The target is the C-terminal domain-containing protein of the flagellar motor switch FliN-like family from Candidatus Curtissbacteria, possibly just one domain of it. The site is a mostly helical surface that mixes charged and hydrophobic side chains, and the binder is an antibody Fv.

Target sequence: MVGKDREDFASGLEGMVRERTGAELADVRALTELDVTELIRDLDVTTNTLLQIERIPKEMRSQDVKGQHLFNCGKVTVLNSVLTLLGQEKVVQAITRRAEAIREDRRREPAVSNF

Starting heavy and light chains: VH: QVQLVQSGAEVKKPGSSVKVSCKASGGDILFHHVSWVRQAPGQGLEWMGWILPVADITNYAQKFQGRVIITADESSNTAYMELNSLKSEDTAVYYCAKDEDYLDSSGNFKKTDALVIWGQGTMVTVSS VL: DIVLTQTPLSLPVSLGDQASISCRSSQSVLRSDGEYYLHWYLQKPGQSPKLLIYKVSNRASGVPDRFSGSGSGTDFTLKISRVEAEDLGVYFCSQTGKHYRTTFGAGTKLELK

This is the structural model for those sequences.
């Protein structure tokens, strides 16, 4: 924690959680270890959805795809913050590393398309 | 294609323990619930518990609480189930199984929350 | 835990018959996403169970369209439009509750008359 008061962080997070998930932060802090596993799976599938959207070049994305992208980016941001608050930073890092490994592999593929 | 391959059959004495392994290939288990389900001869299916390997979080059926330990090893892509204080009624085939992702009609990944991929089963016989 | 009651426990058929298997849950299996987490498996003799239907009506990969699932609330049905020899075995319904706690019905043995 870069000197930030834990209560100041939690206060800002309460508003963001409510806005993005519809849940109150008090409900988040009361989550059991088992409830946390549901958030982890949600982060996993949301991240995989973003990776799928990224296969479509930005200039070729429809309005529906652009809306999906924005929504899922926001959801990842909230889930990362919530899971970090709940002591699951290692899990967030593992999902992030997996996503970056996939992106790196895609960058290494030859640009052979004439389409 | 993901496959789950389990360790071989075991014959055990009452009061001992057994540890069954479940190795995945063709995909990782890290971000999926891996469940253990058993079936006594001529009986139905009985869920024992699961692990979410990335978080090392487990959930056990009440019947097995205190006797079962489910673990996973990320580096070997393997889950394990240990059942302690074995009794003759623990004679069963033990399966590991995991869920899988699917892509819905809107292009979003979801979990089926079903047991999609099953191991071949491991017979554990408990007899004196 | 949610109890699943399957009927019948044994279902003798002739090949080509339609078959229908009921699963009733002791409480709702509806989750907050609006879906019922009720699944169907087939276990053939000497084999591991195989997923047929997930979330009431979705056929798993490779499952023929003669299999269909339906239901809502606490009452669910698996139908086989024309039974083939490869369909014989034990059918289990299953539910995944909160925290992915899983229960199974007792099974329905589909067998030749």

Residues are numbered sequentially along each chain, not by an antibody scheme. Binder residues are marked heavy or light, and unmarked residues belong to the target. Every structure and every effect on binding here is computed, not measured. Each mutant is compared with the reference, the best design up to that point.

The first substitution, heavy D101->Y in CDR-H3, is predicted to improve binding. The aspartate sits close to D44, one negative charge beside another. Tyrosine hydrogen bonds to D44 instead and lies against both D44 and V45, so it probably helps by replacing repulsion with a snug contact. This mutant becomes the reference.

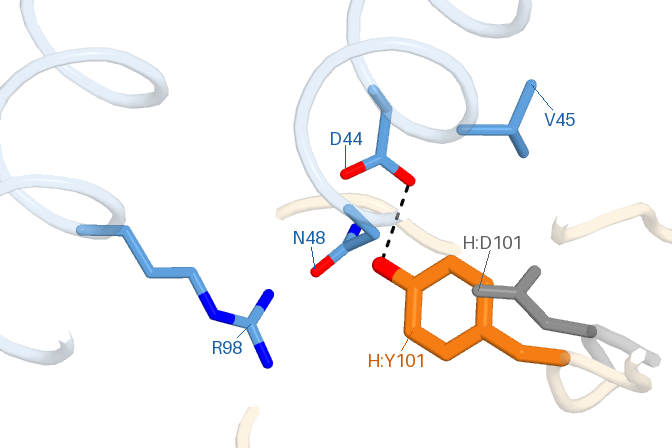
Heavy D101->Y with target D44, V45, N48 and R98, showing the old side chain in gray, the new one in orange and the target's residues in blue. The close-ups each come from a single predicted structure, whose polar contacts are dashed; the description keeps to bonds found in a majority of the models.

Heavy K111->Y, in the same loop, brings a further predicted gain. The lysine's salt bridge with D44 gives way to a hydrogen bond, and the tyrosine rests on R41 and V45. Heavy D99 also picks up a salt bridge with R41. A flat ring may suit the arginine and valine better than a flexible, positive side chain does. The reference now carries both tyrosines.

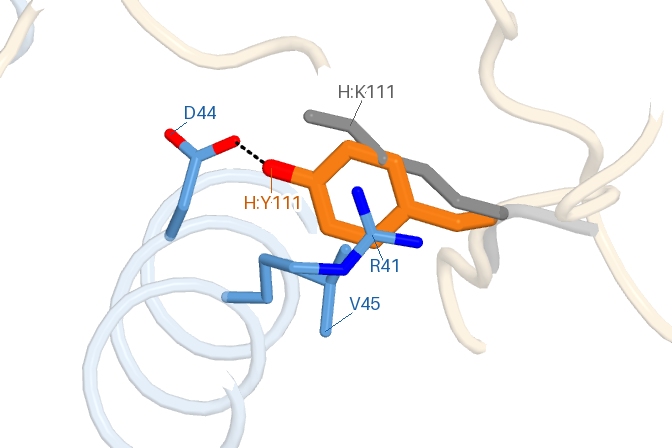
Heavy K111->Y with target R41, D44 and V45.

With heavy F31->W, heavy D99->L and heavy K110->R together, predicted binding is reduced. In CDR-H1, tryptophan keeps the phenylalanine's contacts with A94, I95 and R98 but loses D44. Leucine cannot keep the salt bridge to R41, while heavy position 110 only grazes V45 with either side chain. The lost charge pair is a plausible cause, though the three effects cannot be separated. None of these substitutions is kept.

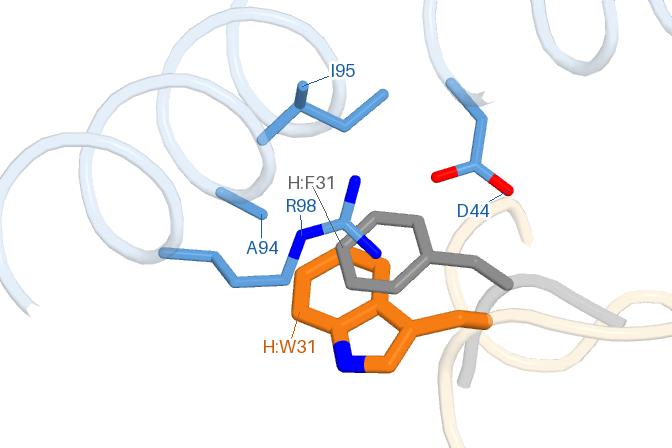
Heavy F31->W with target D44, A94, I95 and R98.

Combining heavy D99->T, heavy G107->L and light Y100->L gives a large predicted loss. Threonine gives up the R41 salt bridge and finds no lasting contact, and heavy L107 merely brushes T49, as the glycine does. In CDR-L3, leucine loses the tyrosine's contact with E38 and hardly reaches L34. The lost contacts may add up, but no single substitution can be blamed. The reference stands.

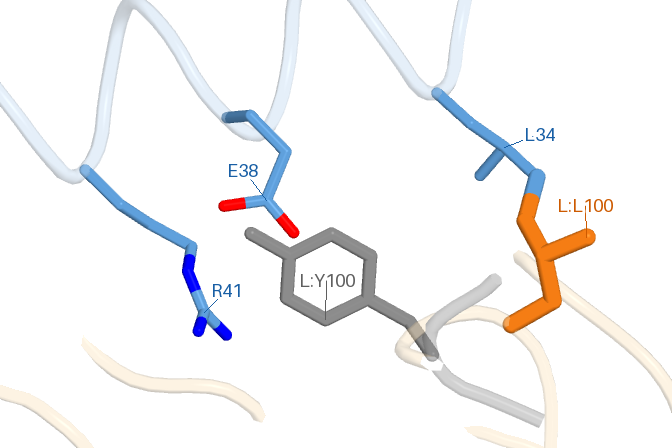
Light Y100->L with target L34, E38 and R41.

Heavy Y101->H is predicted to impair binding. In the current reference, this tyrosine hydrogen bonds to D44, N48 and R98 and lies against D44 and V45. Histidine retains only the bond to D44. Removing the original negative charge is apparently just part of the story, and the tyrosine's reach and larger ring seem to matter too. It stays.

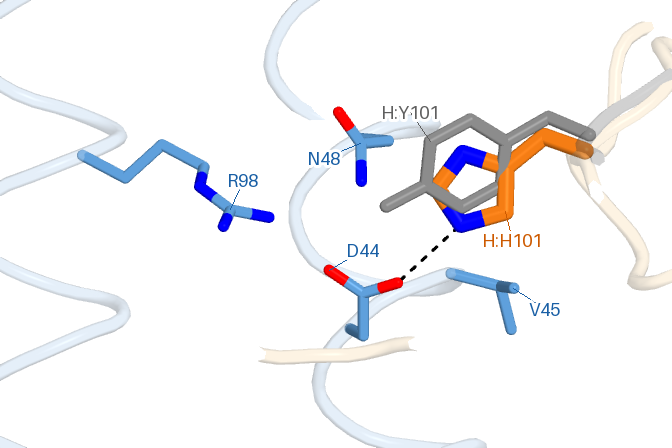
Heavy Y101->H with target D44, V45, N48 and R98.

For heavy A55->H in CDR-H2, the result is a predicted loss. Alanine sits lightly near I40, Q88 and V91, whereas histidine presses against V36 and I40 and hydrogen bonds to Q88. Meanwhile, heavy L52 loses its contact with I40. The larger side chain may crowd a well-placed neighbor, offsetting what it adds, and the alanine is retained.

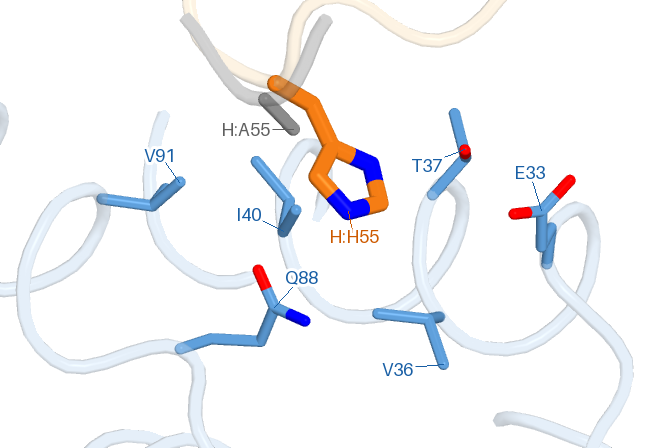
Heavy A55->H with target V36, I40, Q88 and V91 among the residues drawn.

Predicted binding is unchanged by heavy L103->I in CDR-H3. Leucine only skims Q52 and isoleucine makes no consistent contact, so there seems to be little at stake. The reference keeps leucine.

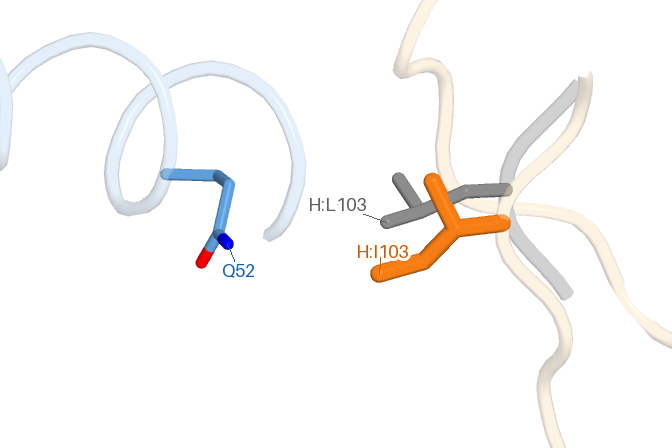
Heavy L103->I with target Q52.

Heavy Y111->Q is predicted to impair binding severely. Glutamine still touches R41 and V45, and it trades the hydrogen bond to D44 for one to R41. That modest change in contacts hardly explains so large a drop. The missing ring could be responsible, as could the missing bond to D44. Tyrosine remains in place.

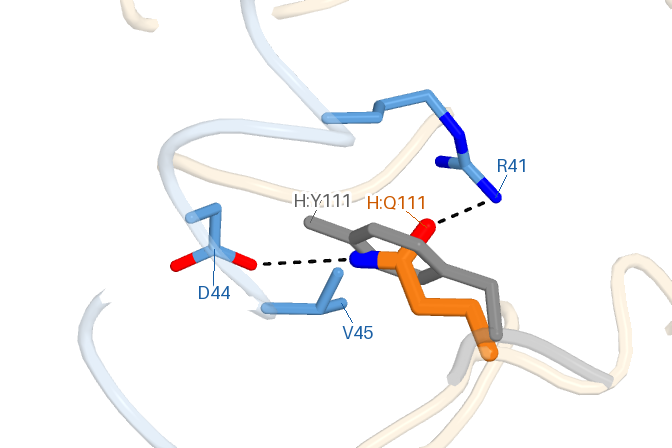
Heavy Y111->Q with target R41, D44 and V45.

Heavy S106->D, in CDR-H3, makes no appreciable difference to predicted binding. The serine hydrogen bonds to Q68 through backbone, while the aspartate is left with a glancing contact. That bond appears to contribute little, and the substitution is not adopted.

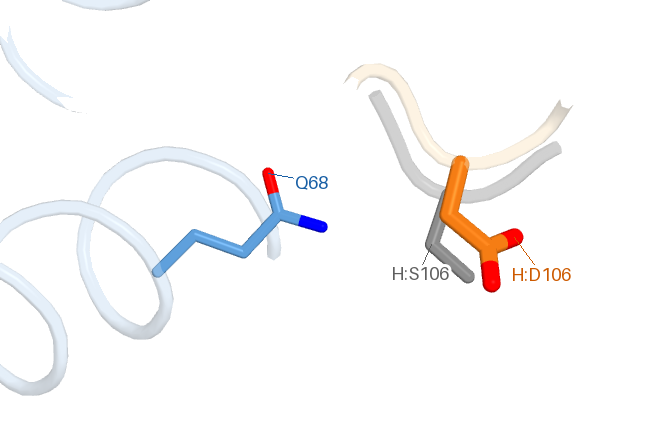
Heavy S106->D with target Q68.

With heavy Y111->F, predicted binding holds steady. Phenylalanine covers R41 and V45 but has no hydroxyl to offer D44. Other contacts shift too: heavy D28 gains a salt bridge with R98, and heavy Y101 loses its hydrogen bond to that arginine. Taken with the lysine and glutamine results, this suggests that the aromatic ring matters more than the bond to D44. The reference keeps tyrosine.

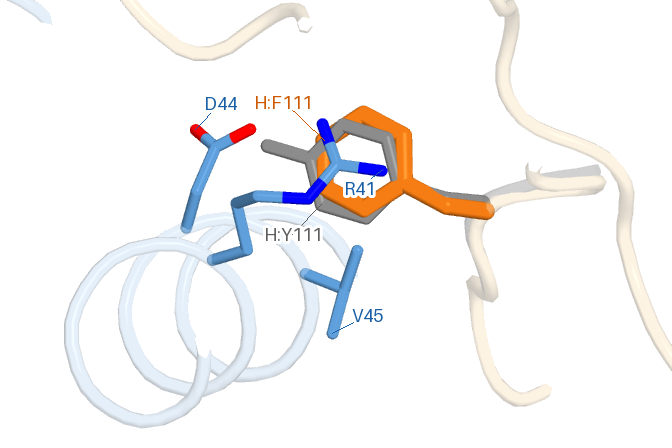
Heavy Y111->F with target R41, D44 and V45.

Heavy S106->G yields neither a predicted gain nor a loss. Glycine has no stable contact with the target, which again suggests that the bond to Q68 is dispensable. Serine stays.

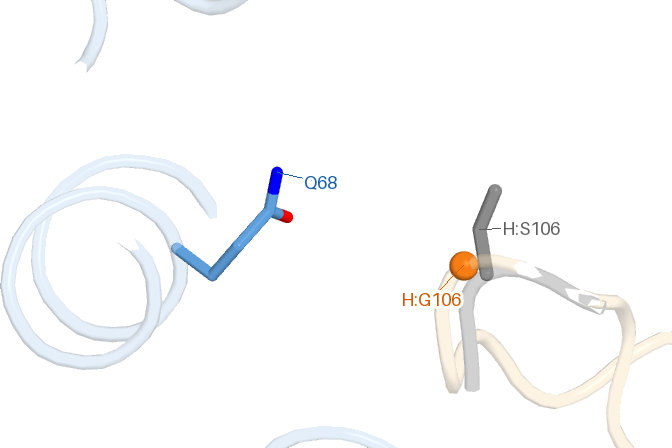
Heavy S106->G with target Q68.

After heavy F109->S in CDR-H3, predicted binding is about the same. Phenylalanine spans V45, N48 and Q52. Serine still meets V45 and N48 and preserves the backbone hydrogen bond to T49, while heavy L103 takes up the contact with Q52. That compensation may be why this ring can be spared, although the substitution is not carried forward.

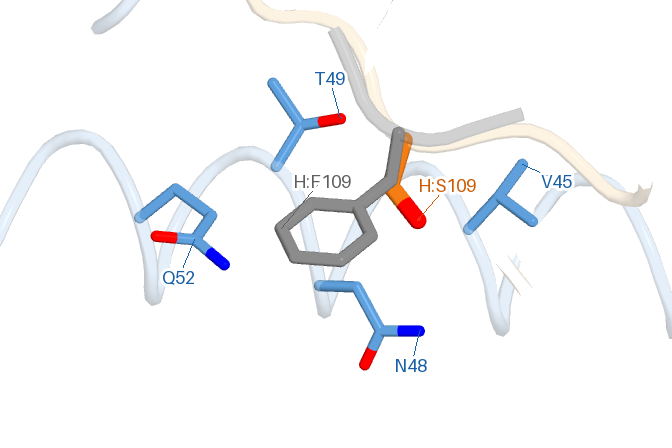
Heavy F109->S with target V45, N48, T49 and Q52.

The combination of heavy H33->L, heavy I57->R and heavy D99->E is predicted to improve binding. In CDR-H1, leucine keeps the histidine's contact with R41 but not with T37. In CDR-H2, where isoleucine leans on E33, arginine lies along V36 and hydrogen bonds to T37. Glutamate maintains the salt bridge to R41 with a longer side chain. The light chain also engages more, with light H99 bonding to D35 and light Y100 touching T37. The credit cannot be divided among the substitutions, and all three enter the reference.

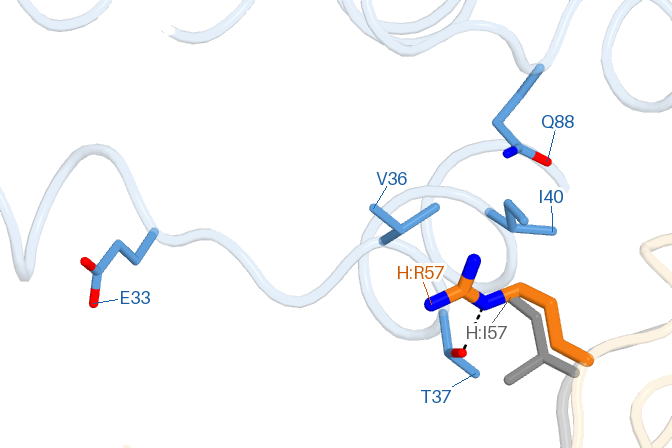
Heavy I57->R with target E33, V36, T37, I40 and Q88.

Heavy S106->H leaves predicted binding essentially where it is. In this reference the serine is only just in reach of Q68, and histidine finds no regular partner. The position seems peripheral, and the reference is unchanged.

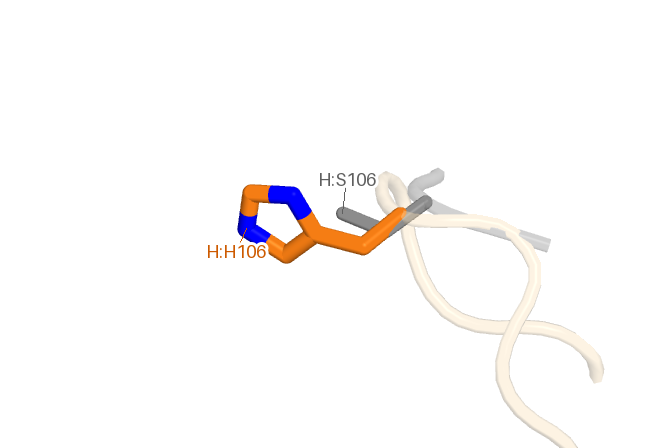
Heavy S106->H, with no target residue close enough to be drawn.

The best design overall carries heavy H33->L, I57->R, D99->E, D101->Y and K111->Y, with the original light chain. Its predicted binding is greatly improved over the start, and its interface is modelled with confidence.

Final heavy and light chains: VH: QVQLVQSGAEVKKPGSSVKVSCKASGGDILFHLVSWVRQAPGQGLEWMGWILPVADRTNYAQKFQGRVIITADESSNTAYMELNSLKSEDTAVYYCAKEEYYLDSSGNFKYTDALVIWGQGTMVTVSS VL: DIVLTQTPLSLPVSLGDQASISCRSSQSVLRSDGEYYLHWYLQKPGQSPKLLIYKVSNRASGVPDRFSGSGSGTDFTLKISRVEAEDLGVYFCSQTGKHYRTTFGAGTKLELK

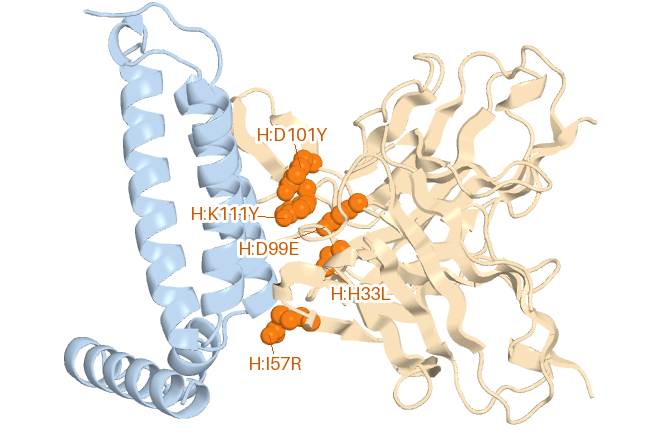
The whole final complex, with the target in pale blue, the binder in pale orange and the side chains that differ from the start as orange spheres.

The predictions favor a binder built around the helical stretch of R41, D44 and V45. Heavy 101 does best with tyrosine, which also reaches N48 and R98, and heavy 111 wants an aromatic ring, either tyrosine or phenylalanine. Acidic side chains at heavy 99 and 113 pair with R41, although neither is tested alone.

Around this core, the favored design sets heavy F31 against A94, I95 and R98, heavy L33 against R41, heavy L52 against I40 and heavy V54 against V91. Heavy R57 and light Y100 meet T37, and their individual worth is likewise unresolved. Heavy 103, 106 and 109 tolerate the substitutions tried.

The predictions argue against aspartate or histidine at heavy 101, lysine or glutamine at heavy 111, and a bulky histidine at heavy 55. More tentatively, they discourage removing the acid at heavy 99 or the ring at light 100.